Mutating a nanobody against yeast MTC2

The target is Maintenance of telomere capping protein 2 (MTC2) from Saccharomyces cerevisiae.

Target sequence: MGDHNLPDFQTCLKFSVTAKKSFLCMYRDSVSKEKLASSMPSTCDIQLKRAINDAYPGGGIKVTVLNSTTASLDSLATTHVKEFEIVIIPDINSLLQPDQAKLVKIMRDCTVAIEKAQSTRIFIGVVHWNNPVQPSGAAKDGDEAGKPAPKTRIFLPTSLRMGAWLKHKFWFACAPPYLDFESSTESSINTRANNSIGMAEEEKQEPESKRSIILNEEANLNDVFVGSTVRRYILDIMVHLRTHRLTYNAKAGGVYTNSLDDVVLLSRLIGLHSGKMFVSPSHVKEASRWYFPMHLELVQRSSMDSSLLYGSDPNLVDEMLEKLAKIKCEEVNEFENPLFLESLVVKNVLSKVVPPV

Starting nanobody, numbered sequentially along the chain: EVQLVESGGRLVRTGGSLRLSCAASGFTFSNYAMGWFRQAPGKEREVVAAISTSGGSTWHADFVKGRFTISRDNAKNTVYLQMNSLKPEDTAVYYCAAEPYFGTLEDWTYDYWGQGTQVTVSS

The predicted pose of the binder on its target:
């Protein structure tokens, strides 16, 4: 149960900027509109901009906020900038399915541009999620006669409200940045002093140290060794995820071929962050806990996957899925992670796959 | 308790314009994606347009693109369909519907439906 927390924003940001990868940030919706309307004036876009500026002071990264509108998407498709650009999409899961498909195309074109060294644009998608199955006035949807049953899992938050192809454009999801309220400017200073080990290293990095670290990060990442037995370990994890009884086998459980490259890259970043120039099995496990929960496709009912039905009692599978749906509603609320159930599947696989050596 | 009430349907001449309205009550309107559907006599119900909870993401069927515009006013709990350059084949009962999930274009995902308003376009 301890491995169910989302990774912290600051580490995820640094890894994603270094790797030139897009990621999601999970914001829990407030319980009511009154709380939203009376909350601090800071919005998720303001919080994210502040966190990015704190991590990369002095510029060099352009931060753009893209409203989740059809017009904004059309405008984005026709513009490119030469700077490293981070595009924040503050409500990515409010897009209708056709606009999500448009964003997938835009992000694919950005990936090609990165590969060709033409421009660098990465995305931070903000996912607003809520545990309640039906938040307001609709608490009795299943009780009303004559209404058709929803085809989706109504008892689970539609936590991402994202099509699978859009989700796969983001390599992991993180917690929101920790930022104090405006009155906490003095607390931020005190927090900086109280957490001096991490902040002291940034403060010890004067101008010449910053230049050296930038050069070392790029060179060091490429030099992080990944042995053939470690690559096979990643492949073994992927096979176990694809064939897990709770994953939707027809979509490869959400584990596609490009997952290998992403997990290798993330393992290198985790290794380098821990001061190693090689990837160990423990780095792979951590990378797997970050990467796979966001990509897994769990079955919603036993009839969705014919291979799940062979050798399994369909009634027991449906009973287990109902149990998981109830757990997801309760446990996600408790643990601040909309991917809690997916994380449990990953934890289960990691416990069964034997690491090398 | 949940109500969606369409209004504005009437007889218009070919090439005319019409604005449909749908007033919502009994649920948190700003949490729902909204859609307009239509059903002509002897035909299956079809999606005409859809709009996200905030109004920023919209979709229109190809047979109405450039002629119809969906919009919403969350302060008034109302969704609209502006219909321009009307054709006789636009003659149908128009329904508004509310969908709380993924903002799909499939009618079976919509939880709440209005009673419909008749639009008739004379040749």
């Amino acid at each position: 149960m301890g491995d169910h927390n989302l990774p912290d924003f600051q580490t995820c940001l640094k890894f994603s900027v270094t790797a030139k990868k897009s990621f999601l940030c999970m914001y829990r919706d407030s319980v009511s509109k009154e709380k939203l309307a009376s909350s601090m004036p800071s919005t998720c876009d303001i919080q994210l901009k502040r966190a990015i500026n704190d991590a990369y002071p002095g510029g060099g990264i352009k931060v753009t906020v893209l409203n989740s509108t059809t017009a904004s998407l059309d405008s984005l498709a026709t513009t490119h900038v030469k700077e490293f650009e981070i595009v924040i999409i503050p409500d990515i899961n409010s897009l209708l399915q056709p606009d999500q498909a448009k964003l997938v195309k835009i992000m694919r074109d950005c990936t090609v541009a990165i590969e060709k060294a033409q421009s660098t644009r990465i995305f931070i998608g903000v996912v607003h999620w809520n545990n309640p199955v039906q938040p307001s006035g609709a608490a009795k949807d299943g009780d009303e006669a004559g209404k058709p049953a929803p085809k989706t899992r109504i008892f689970l938050p539609t936590s991402l409200r994202m099509g699978a192809w859009l989700k796969h454009k983001f390599w992991f999801a993180c917690a929101p940045p920790y930022l104090d309220f405006e009155s906490s400017t003095e607390s931020s200073i005190n927090t900086r002093a109280n957490n001096s080990i991490g902040m002291a290293e940034e403060e010890k990095q004067e101008p010449e140290s910053k230049r050296s670290i930038i050069l070392n990060e790029e060179a060091n990442l490429n030099d992080v060794f990944v042995g053939s037995t470690v690559r096979r370990y990643i492949l073994d994890i992927m096979v176990h995820l694809r064939t897990h009884r709770l994953t939707y086998n027809a979509k490869a459980g959400g584990v596609y071929t490009n997952s290998l490259d992403d997990v290798v890259l993330l393992s290198r970043l985790i290794g380098l962050h821990s001061g190693k120039m090689f990837v160990s099995p423990s780095h792979v496990k951590e990378a797997s806990r970050w990467y796979f929960p966001m990509h897994l496709e769990l079955v919603q009912r036993s009839s969705m996957d014919s291979s799940l039905l062979y050798g399994s009692d369909p009634n027991l599978v449906d009973e287990m899925l109902e149990k998981l749906a109830k757990i997801k509603c309760e446990e996600v609320n408790e643990f601040e992670n909309p991917l809690f159930l997916e994380s449990l599947v990953v934890k289960n696989v990691l416990s069964k796959v034997v690491p090398p050596v | 308790e949940v109500q969606l009430v369409e209004s504005g349907g009437r007889l218009v001449r070919t090439g005319g314009s019409l604005r449909l309205s749908c007033a919502a009550s009994g649920f948190t309107f700003s949490n729902y994606a909204m859609g307009w559907f239509r059903q002509a006599p002897g035909k299956e119900r079809e999606v005409v347009a859809a709009i996200s909870t905030s109004g920023g993401s919209t979709w229109h069927a190809d047979f109405v693109k450039g002629r119809f515009t969906i919009s919403r006013d969350n302060a008034k709990n109302t969704v609209y369909l502006q219909m321009n350059s009307l054709k006789p084949e636009d003659t149908a009962v128009y329904y508004c519907a509310a969908e709380p999930y993924f903002g799909t274009l499939e009618d079976w995902t919509y939880d709440y439906w209005g009673q419909g308003t008749q639009v008739t376009v004379s040749s």

Every structure and binding outcome here comes from prediction, and none from measurement.

The starting nanobody has no reliable placement on MTC2, so its CDR1 residue N31 has no defined partners; what does N31D do? It is predicted to improve binding, and the mutant becomes the template, the best design so far, on which further mutations are made. D31 makes no lasting contact with the target, so its contacts do not explain the gain.

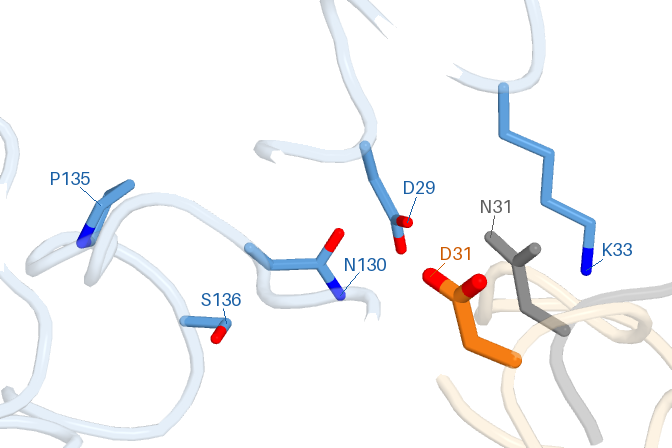
N31D is shown with the old side chain gray, the new one orange, and target D29, K33, N130, P135 and S136 blue. Only one of the repeated predictions is pictured each time, with dashes for its possible hydrogen bonds; a bond that most other predictions lack is treated as absent in the text.

In CDR2, S52 rests against target L96, and G56 shares a backbone hydrogen bond with target T70. How does S52Y + G56N fare? The modelled interaction gets far weaker, with no dependable pose. Tyrosine may be too bulky, or the loop may need glycine's flexibility; the two effects cannot be separated.

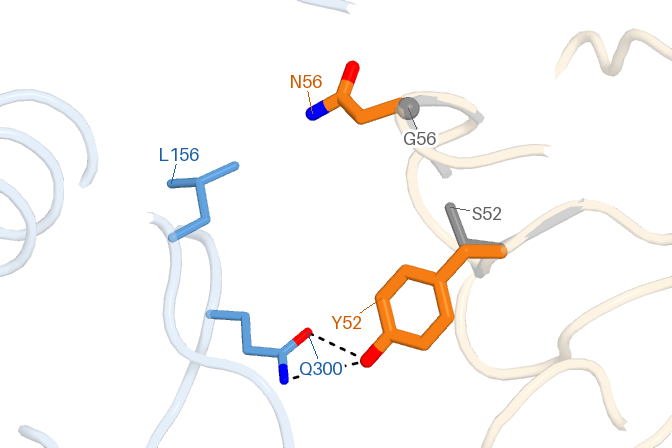
S52Y + G56N is overlaid on the template, with target L156 and Q300.

What follows from D31N + T53Y + F102L, given that D31 has no steady partner, T53 grazes target S94, and F102 in CDR3 grazes target Q97 and R161? Predicted binding is about unchanged, and the template stays. In a shifted pose, N31 hydrogen-bonds to target N130 and R161, Y53 to target N93, and the L102 backbone to target Q97. Binder residues 56 to 58 lose hydrogen bonds to target T70 and L96, which may cancel the gains.

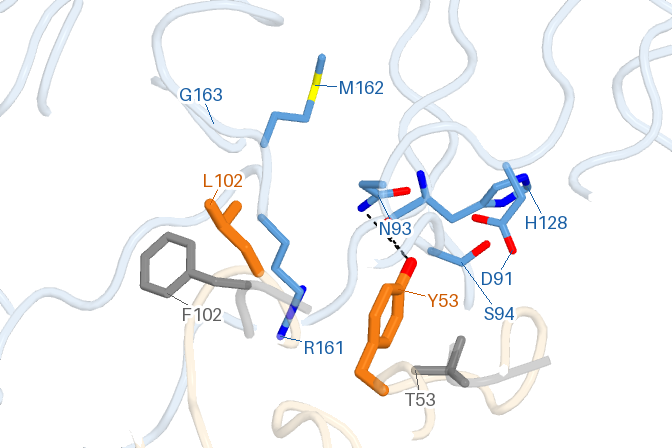
F102L and T53Y appear with target D91, N93, S94, R161 and M162.

Binder A50 only brushes target L96. What happens when it changes along with the free D31 and lightly engaged T53, in D31N + A50T + T53Y? This mutant is predicted to destabilize the complex greatly, and its placement becomes uncertain. A branched threonine could crowd target L96, although A50T is not tested alone.

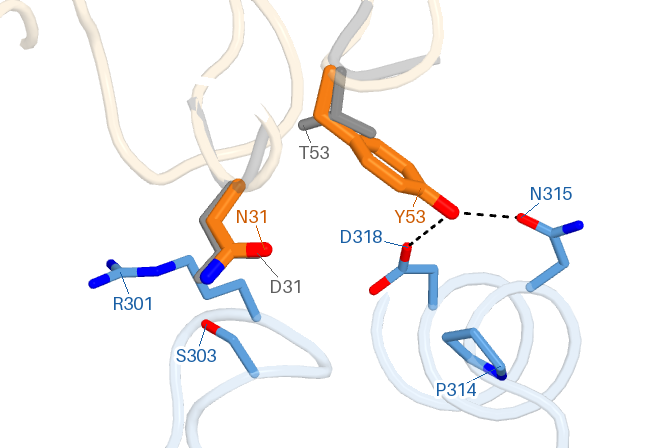
T53Y and D31N are overlaid on the template, with target R301, S303 and N315.

Binder A33, like D31, has no steady partner, while T53 just reaches target S94. What does D31N + A33N + T53Y do? The modelled interaction gets far stronger, and this mutant becomes the template. The pose shifts, and N33 packs against target L96. Y53 hydrogen-bonds to target D91 and N93 and lies against S94 and R161, as suits a broad ring with a polar tip. N31 bonds to target N130 and R161, and binder S52 and S54 both bond to target S94. Since the other two mutations brought no net gain in earlier combinations, A33N probably matters, perhaps in concert with Y53.

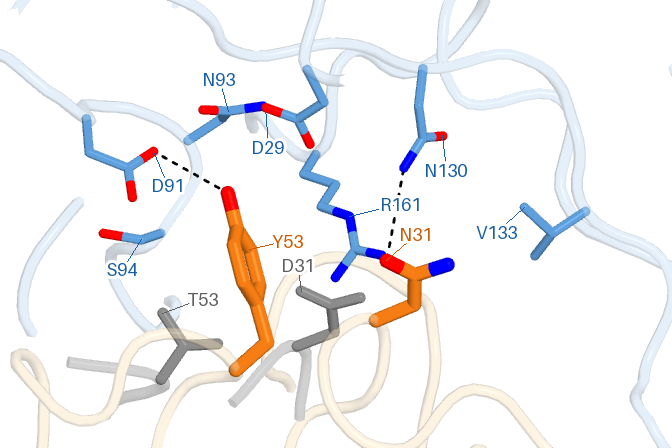
T53Y and D31N appear with target D91, N93, S94, N130 and R161.

With N33 lying against target L96, what is the effect of N33G? It is predicted to impair binding severely, leaving no trustworthy pose. This single mutation shows that the template depends on position 33, probably because glycine both removes packing and loosens CDR1.

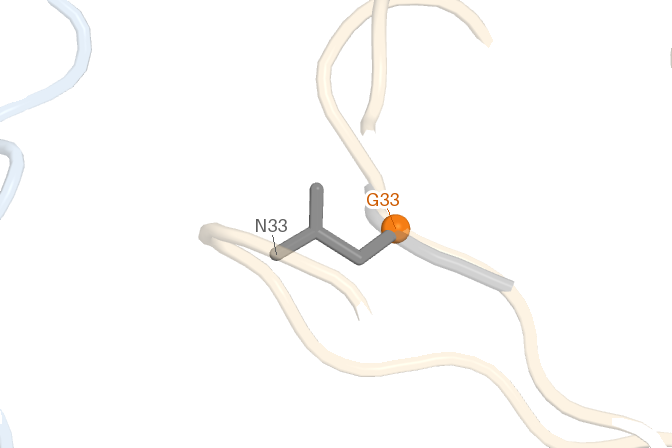
N33G is shown in close-up.

What about N33H + S54R + D111Q, where N33 meets target L96, S54 hydrogen-bonds to target S94, and D111 in CDR3 has no regular partner? The complex is predicted to be about as stable, so nothing is carried forward. R54 forms salt bridges with target D29 and D91, but the pose shifts, H33 only skims target L96, and binder S52 and S57 lose contacts with that leucine. Better charge pairing may be offset by poorer packing.

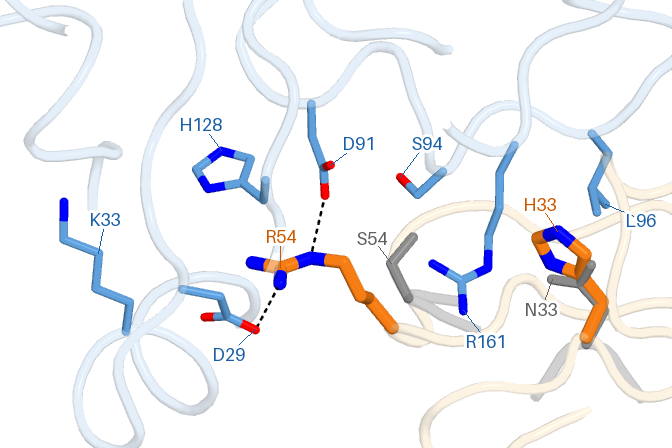
S54R and N33H appear with target D29, D91, L96, H128 and R161.

N33A + E99G alters the asparagine on target L96 and a CDR3 glutamate with no steady target contact. How does the complex respond? It is predicted to be strongly destabilized, and the nanobody cannot be placed with confidence. Alanine may be too short to replace N33, while glycine may make CDR3 too mobile.

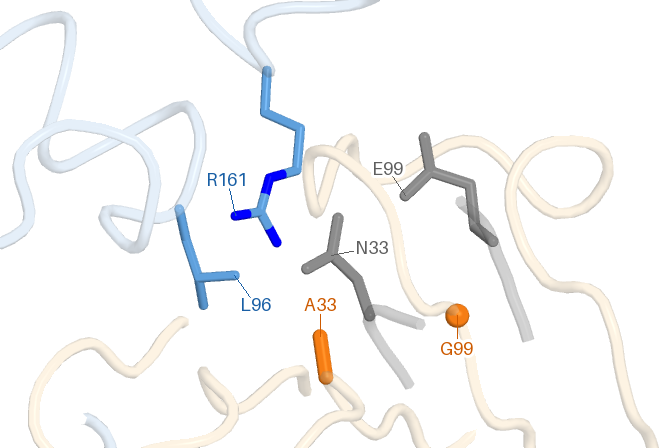
N33A + E99G appears with target L96 and R161.

Binder L105 sits against target P98, as N33 does against target L96. What does N33A + L105Y bring? Predicted binding falls sharply, and no reliable pose remains. The shortened side chain at 33 could account for this, so little can be concluded about tyrosine at 105.

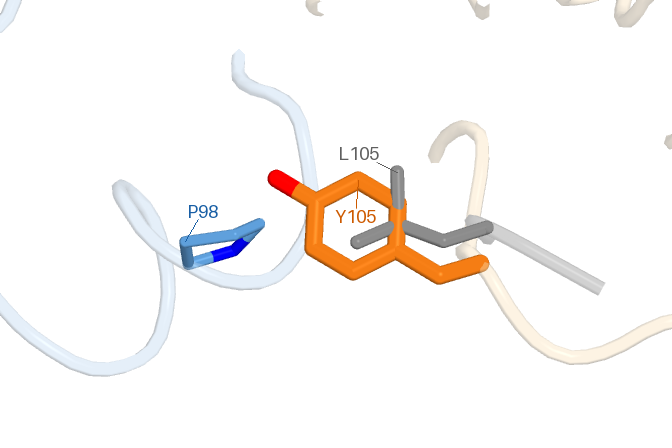
L105Y appears with target P98.

How does N33A + T104Y + W108S fare, when N33 contacts target L96, T104 grazes target Q97, and W108 has no lasting partner? The modelled interaction gets much weaker, without a credible pose. All three N33A mutants share this result, suggesting a common cause, although the CDR3 mutations may contribute and some earlier designs do hold a pose with A33.

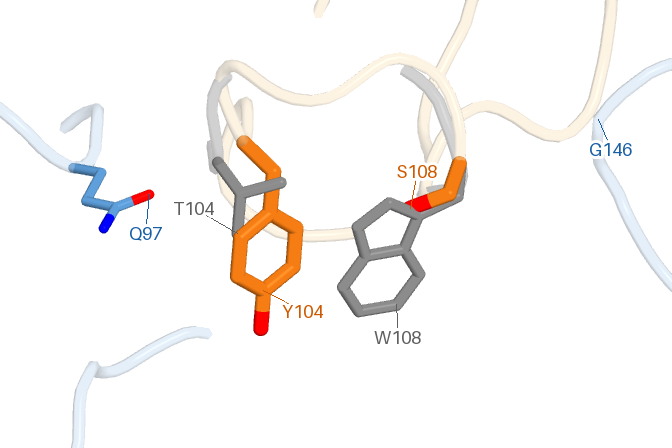
W108S and T104Y are overlaid on the template, with target Q97 and G146.

In the template, N31 bonds to target N130 and R161, S54 bonds to target S94, F102 leans on target Q97 and R161, and D111 is unengaged. What does N31Y + S54R + F102L + D111Q do? It is predicted to stabilize the complex, and all four mutations enter the template.

In the shifted pose, Y31 packs against target P132 and keeps the backbone bond to R161. R54 pairs with the acidic target D29 and D91. L102 fits against target R161, M162 and G163 and makes a backbone-to-backbone bond with Q97, perhaps because leucine lets the loop approach more closely than phenylalanine does. S54R, F102L and D111Q have each appeared in neutral mutants, so the gain may depend on Y31 or on the combination.

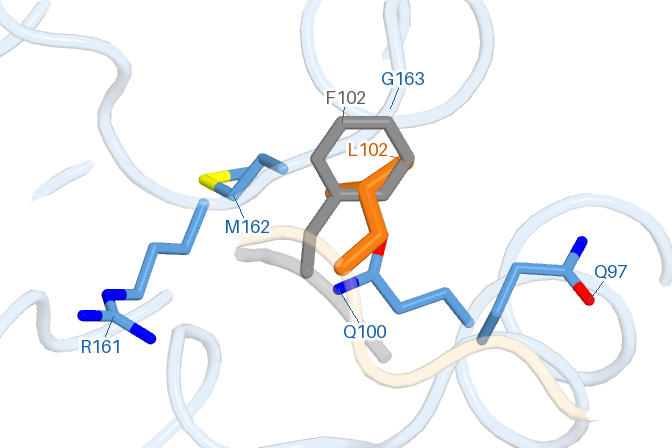
F102L appears with target Q97, Q100, R161, M162 and G163.

Y53 hydrogen-bonds to target N93 and lies on S94 and R161. Does Y53W make a difference? Predicted binding holds about level, and the template keeps tyrosine. W53 bonds to the backbone of target N93 and packs against H128 and R161, suggesting that either aromatic hydrogen-bond donor can serve.

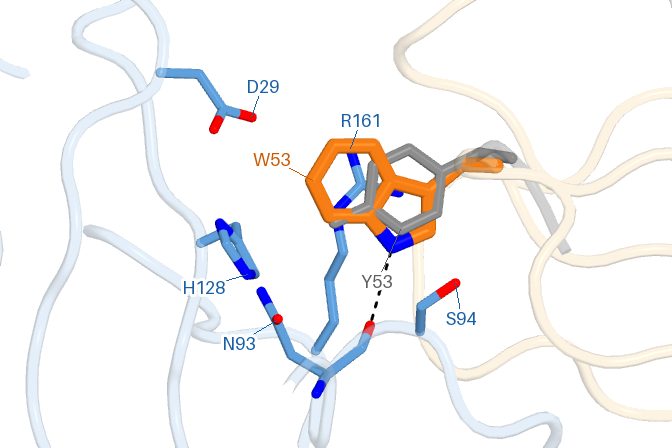
Y53W appears with target N93, S94, H128 and R161.

What comes of Y31N + G56D + L102M, where Y31 contacts target P132 and R161, G56 skims target S68, and L102 engages target Q97 and R161 to G163? The mutant is predicted to impair binding. M102 keeps leucine's contacts, but N31 loses the packing on target P132. D56 bonds to target S94 yet brings a negative charge near target D91. Repulsion is a plausible cause, together with hydrogen bonds lost by binder S52 and S57.

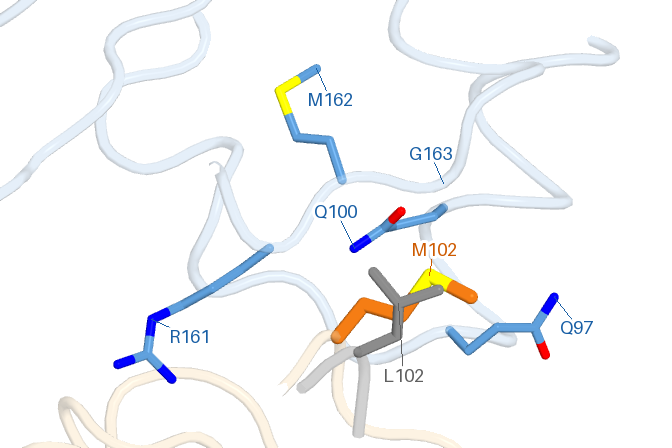
L102M appears with target Q97, Q100, R161, M162 and G163.

Y31N + W108S + Y112H replaces the tyrosine on target P132 and two CDR3 aromatics without steady target contacts. What is the result? The modelled interaction is about as strong as before, and the template is retained. N31 keeps the backbone bond to target R161 and meets L156, while binder R54 loses its salt bridge to target D29. None of the three rings seems essential.

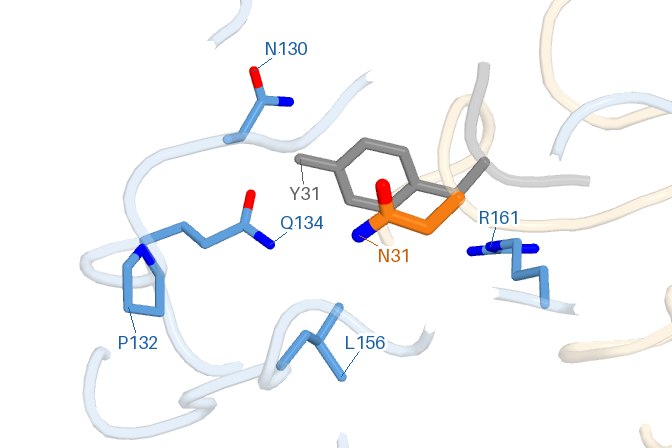
Y31N appears with target N130, P132, Q134, L156 and R161.

S52 bonds to the backbone of target S94 and nestles against S94 and L96. What does Y31N + S52N + L102M do, also changing the residues on target P132 and R161 to G163? The complex is predicted to become less stable. N52 keeps serine's contacts, but the pose moves: N31 has no steady partner, M102 lacks the backbone bond to target Q97, and Y53 loses its bond to target N93. Both mutants containing L102M lose ground, which casts suspicion on methionine without isolating it.

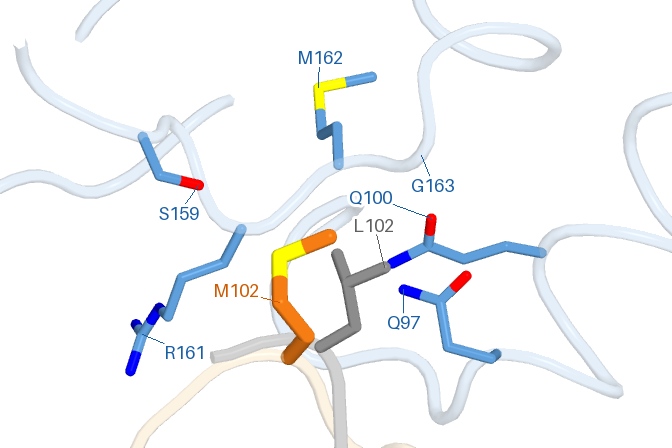
L102M appears with target Q97, S159, R161, M162 and G163.

R54 forms salt bridges with target D29 and D91 and touches S94 and H128. How does R54T compare? Predicted binding is much the same, and arginine stays in the template. T54 packs only against target S94, while binder N33 regains target L96 and Y53 loses its bond to target N93. The salt bridges may add little overall, perhaps because pairing charges costs them their contact with water.

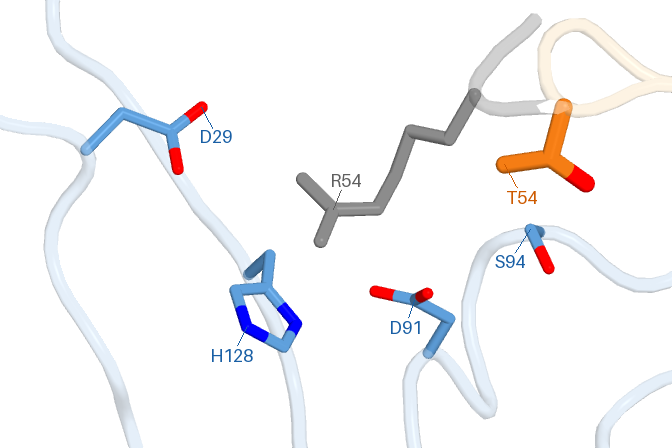
R54T appears with target D29, D91, S94 and H128.

What does T58I + T104S + W108H do, given that T58 brushes target T70, L96 and D99, T104 rests on target Q97, and W108 has no regular partner? It is predicted to improve binding slightly, and all three mutations join the template. I58 and S104 touch the target only lightly, and H108 makes no steady contact. The benefit may be indirect, since binder N33 and S57 now pack against target L96 and the L102 backbone bonds to target Q100.

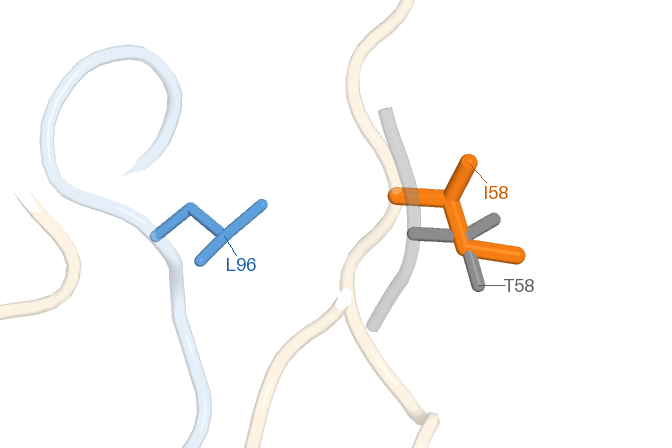
T58I appears with target L96.

G26 in CDR1 grazes target D141, while S52 hydrogen-bonds to target S94 and lies against L96. What happens with G26K + S52Y? The modelled interaction gets far weaker, and no convincing pose is found. Both mutants containing S52Y end this way, suggesting too little room for a ring, though a role for K26 cannot be excluded.

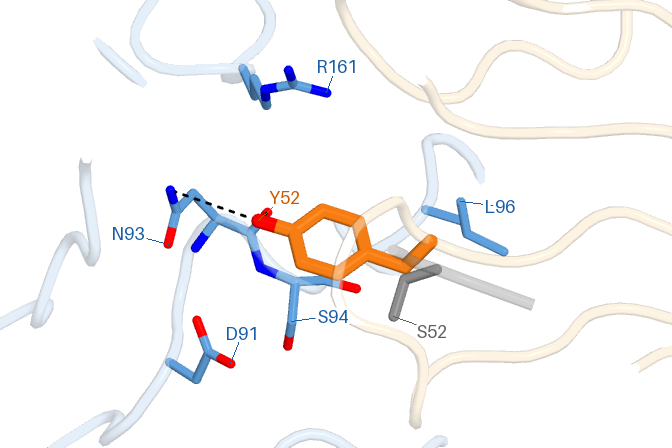
S52Y appears with target D91, N93, S94, L96 and R161.

With L105 resting on target P98, what does L105M change? The predicted stability of the complex hardly moves, and the template keeps leucine. M105 reaches both target L96 and P98, while binder S57 loses its packing on that leucine. Either hydrophobic side chain appears to suit this nonpolar spot.

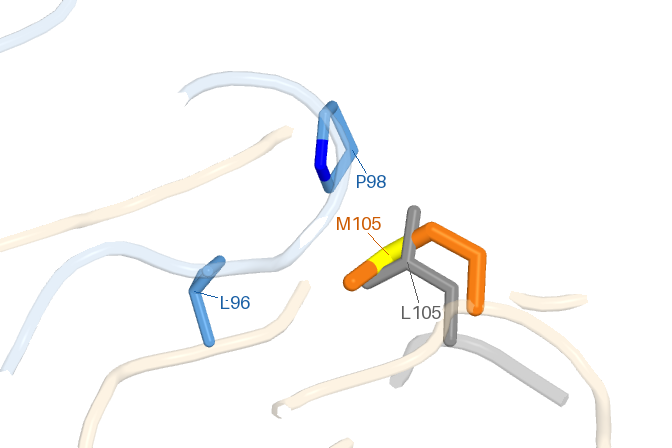
L105M appears with target L96 and P98.

The best design overall carries N31Y + A33N + T53Y + S54R + T58I + F102L + T104S + W108H + D111Q. It has a confidently modelled interface and is predicted to bind far better than the starting nanobody.

Final sequence: EVQLVESGGRLVRTGGSLRLSCAASGFTFSYYNMGWFRQAPGKEREVVAAISYRGGSIWHADFVKGRFTISRDNAKNTVYLQMNSLKPEDTAVYYCAAEPYLGSLEDHTYQYWGQGTQVTVSS

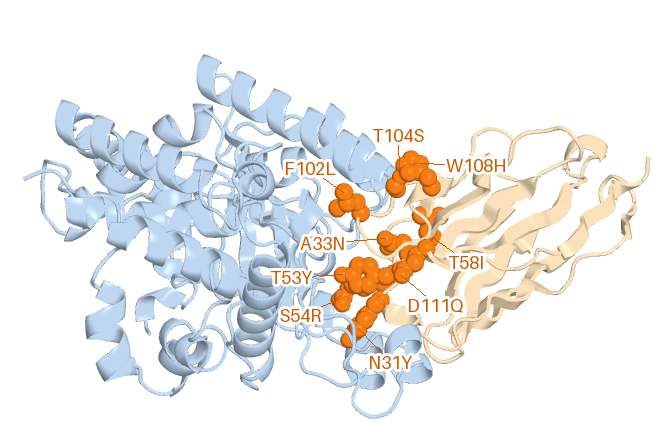
The final complex is shown with the target pale blue, the binder pale orange, and side chains that differ from the start as orange spheres.

The predictions favor a binder that grips target N93 to Q100 and R161 to G163 through backbone hydrogen bonds and close packing. Around target S94 and L96, they favor asparagine at binder position 33, a small serine at 52, and an aromatic hydrogen-bond donor, tyrosine or tryptophan, at 53. Binder S57 adds bonds to target L96 and D99. In CDR3, they favor leucine at 102 against target R161 to G163, with the backbones of binder L102 and G103 bonding to target Q97. Leucine or methionine at 105 joins binder W59 on target P98.

Arginine at binder position 54 complements target D29 and D91, although threonine does about as well, and positions 31, 108 and 112 appear tolerant. The predictions disfavor glycine at 33 and, on the evidence of combined mutations only, alanine at 33, threonine at 50, tyrosine at 52, an acidic residue at 56 and methionine at 102.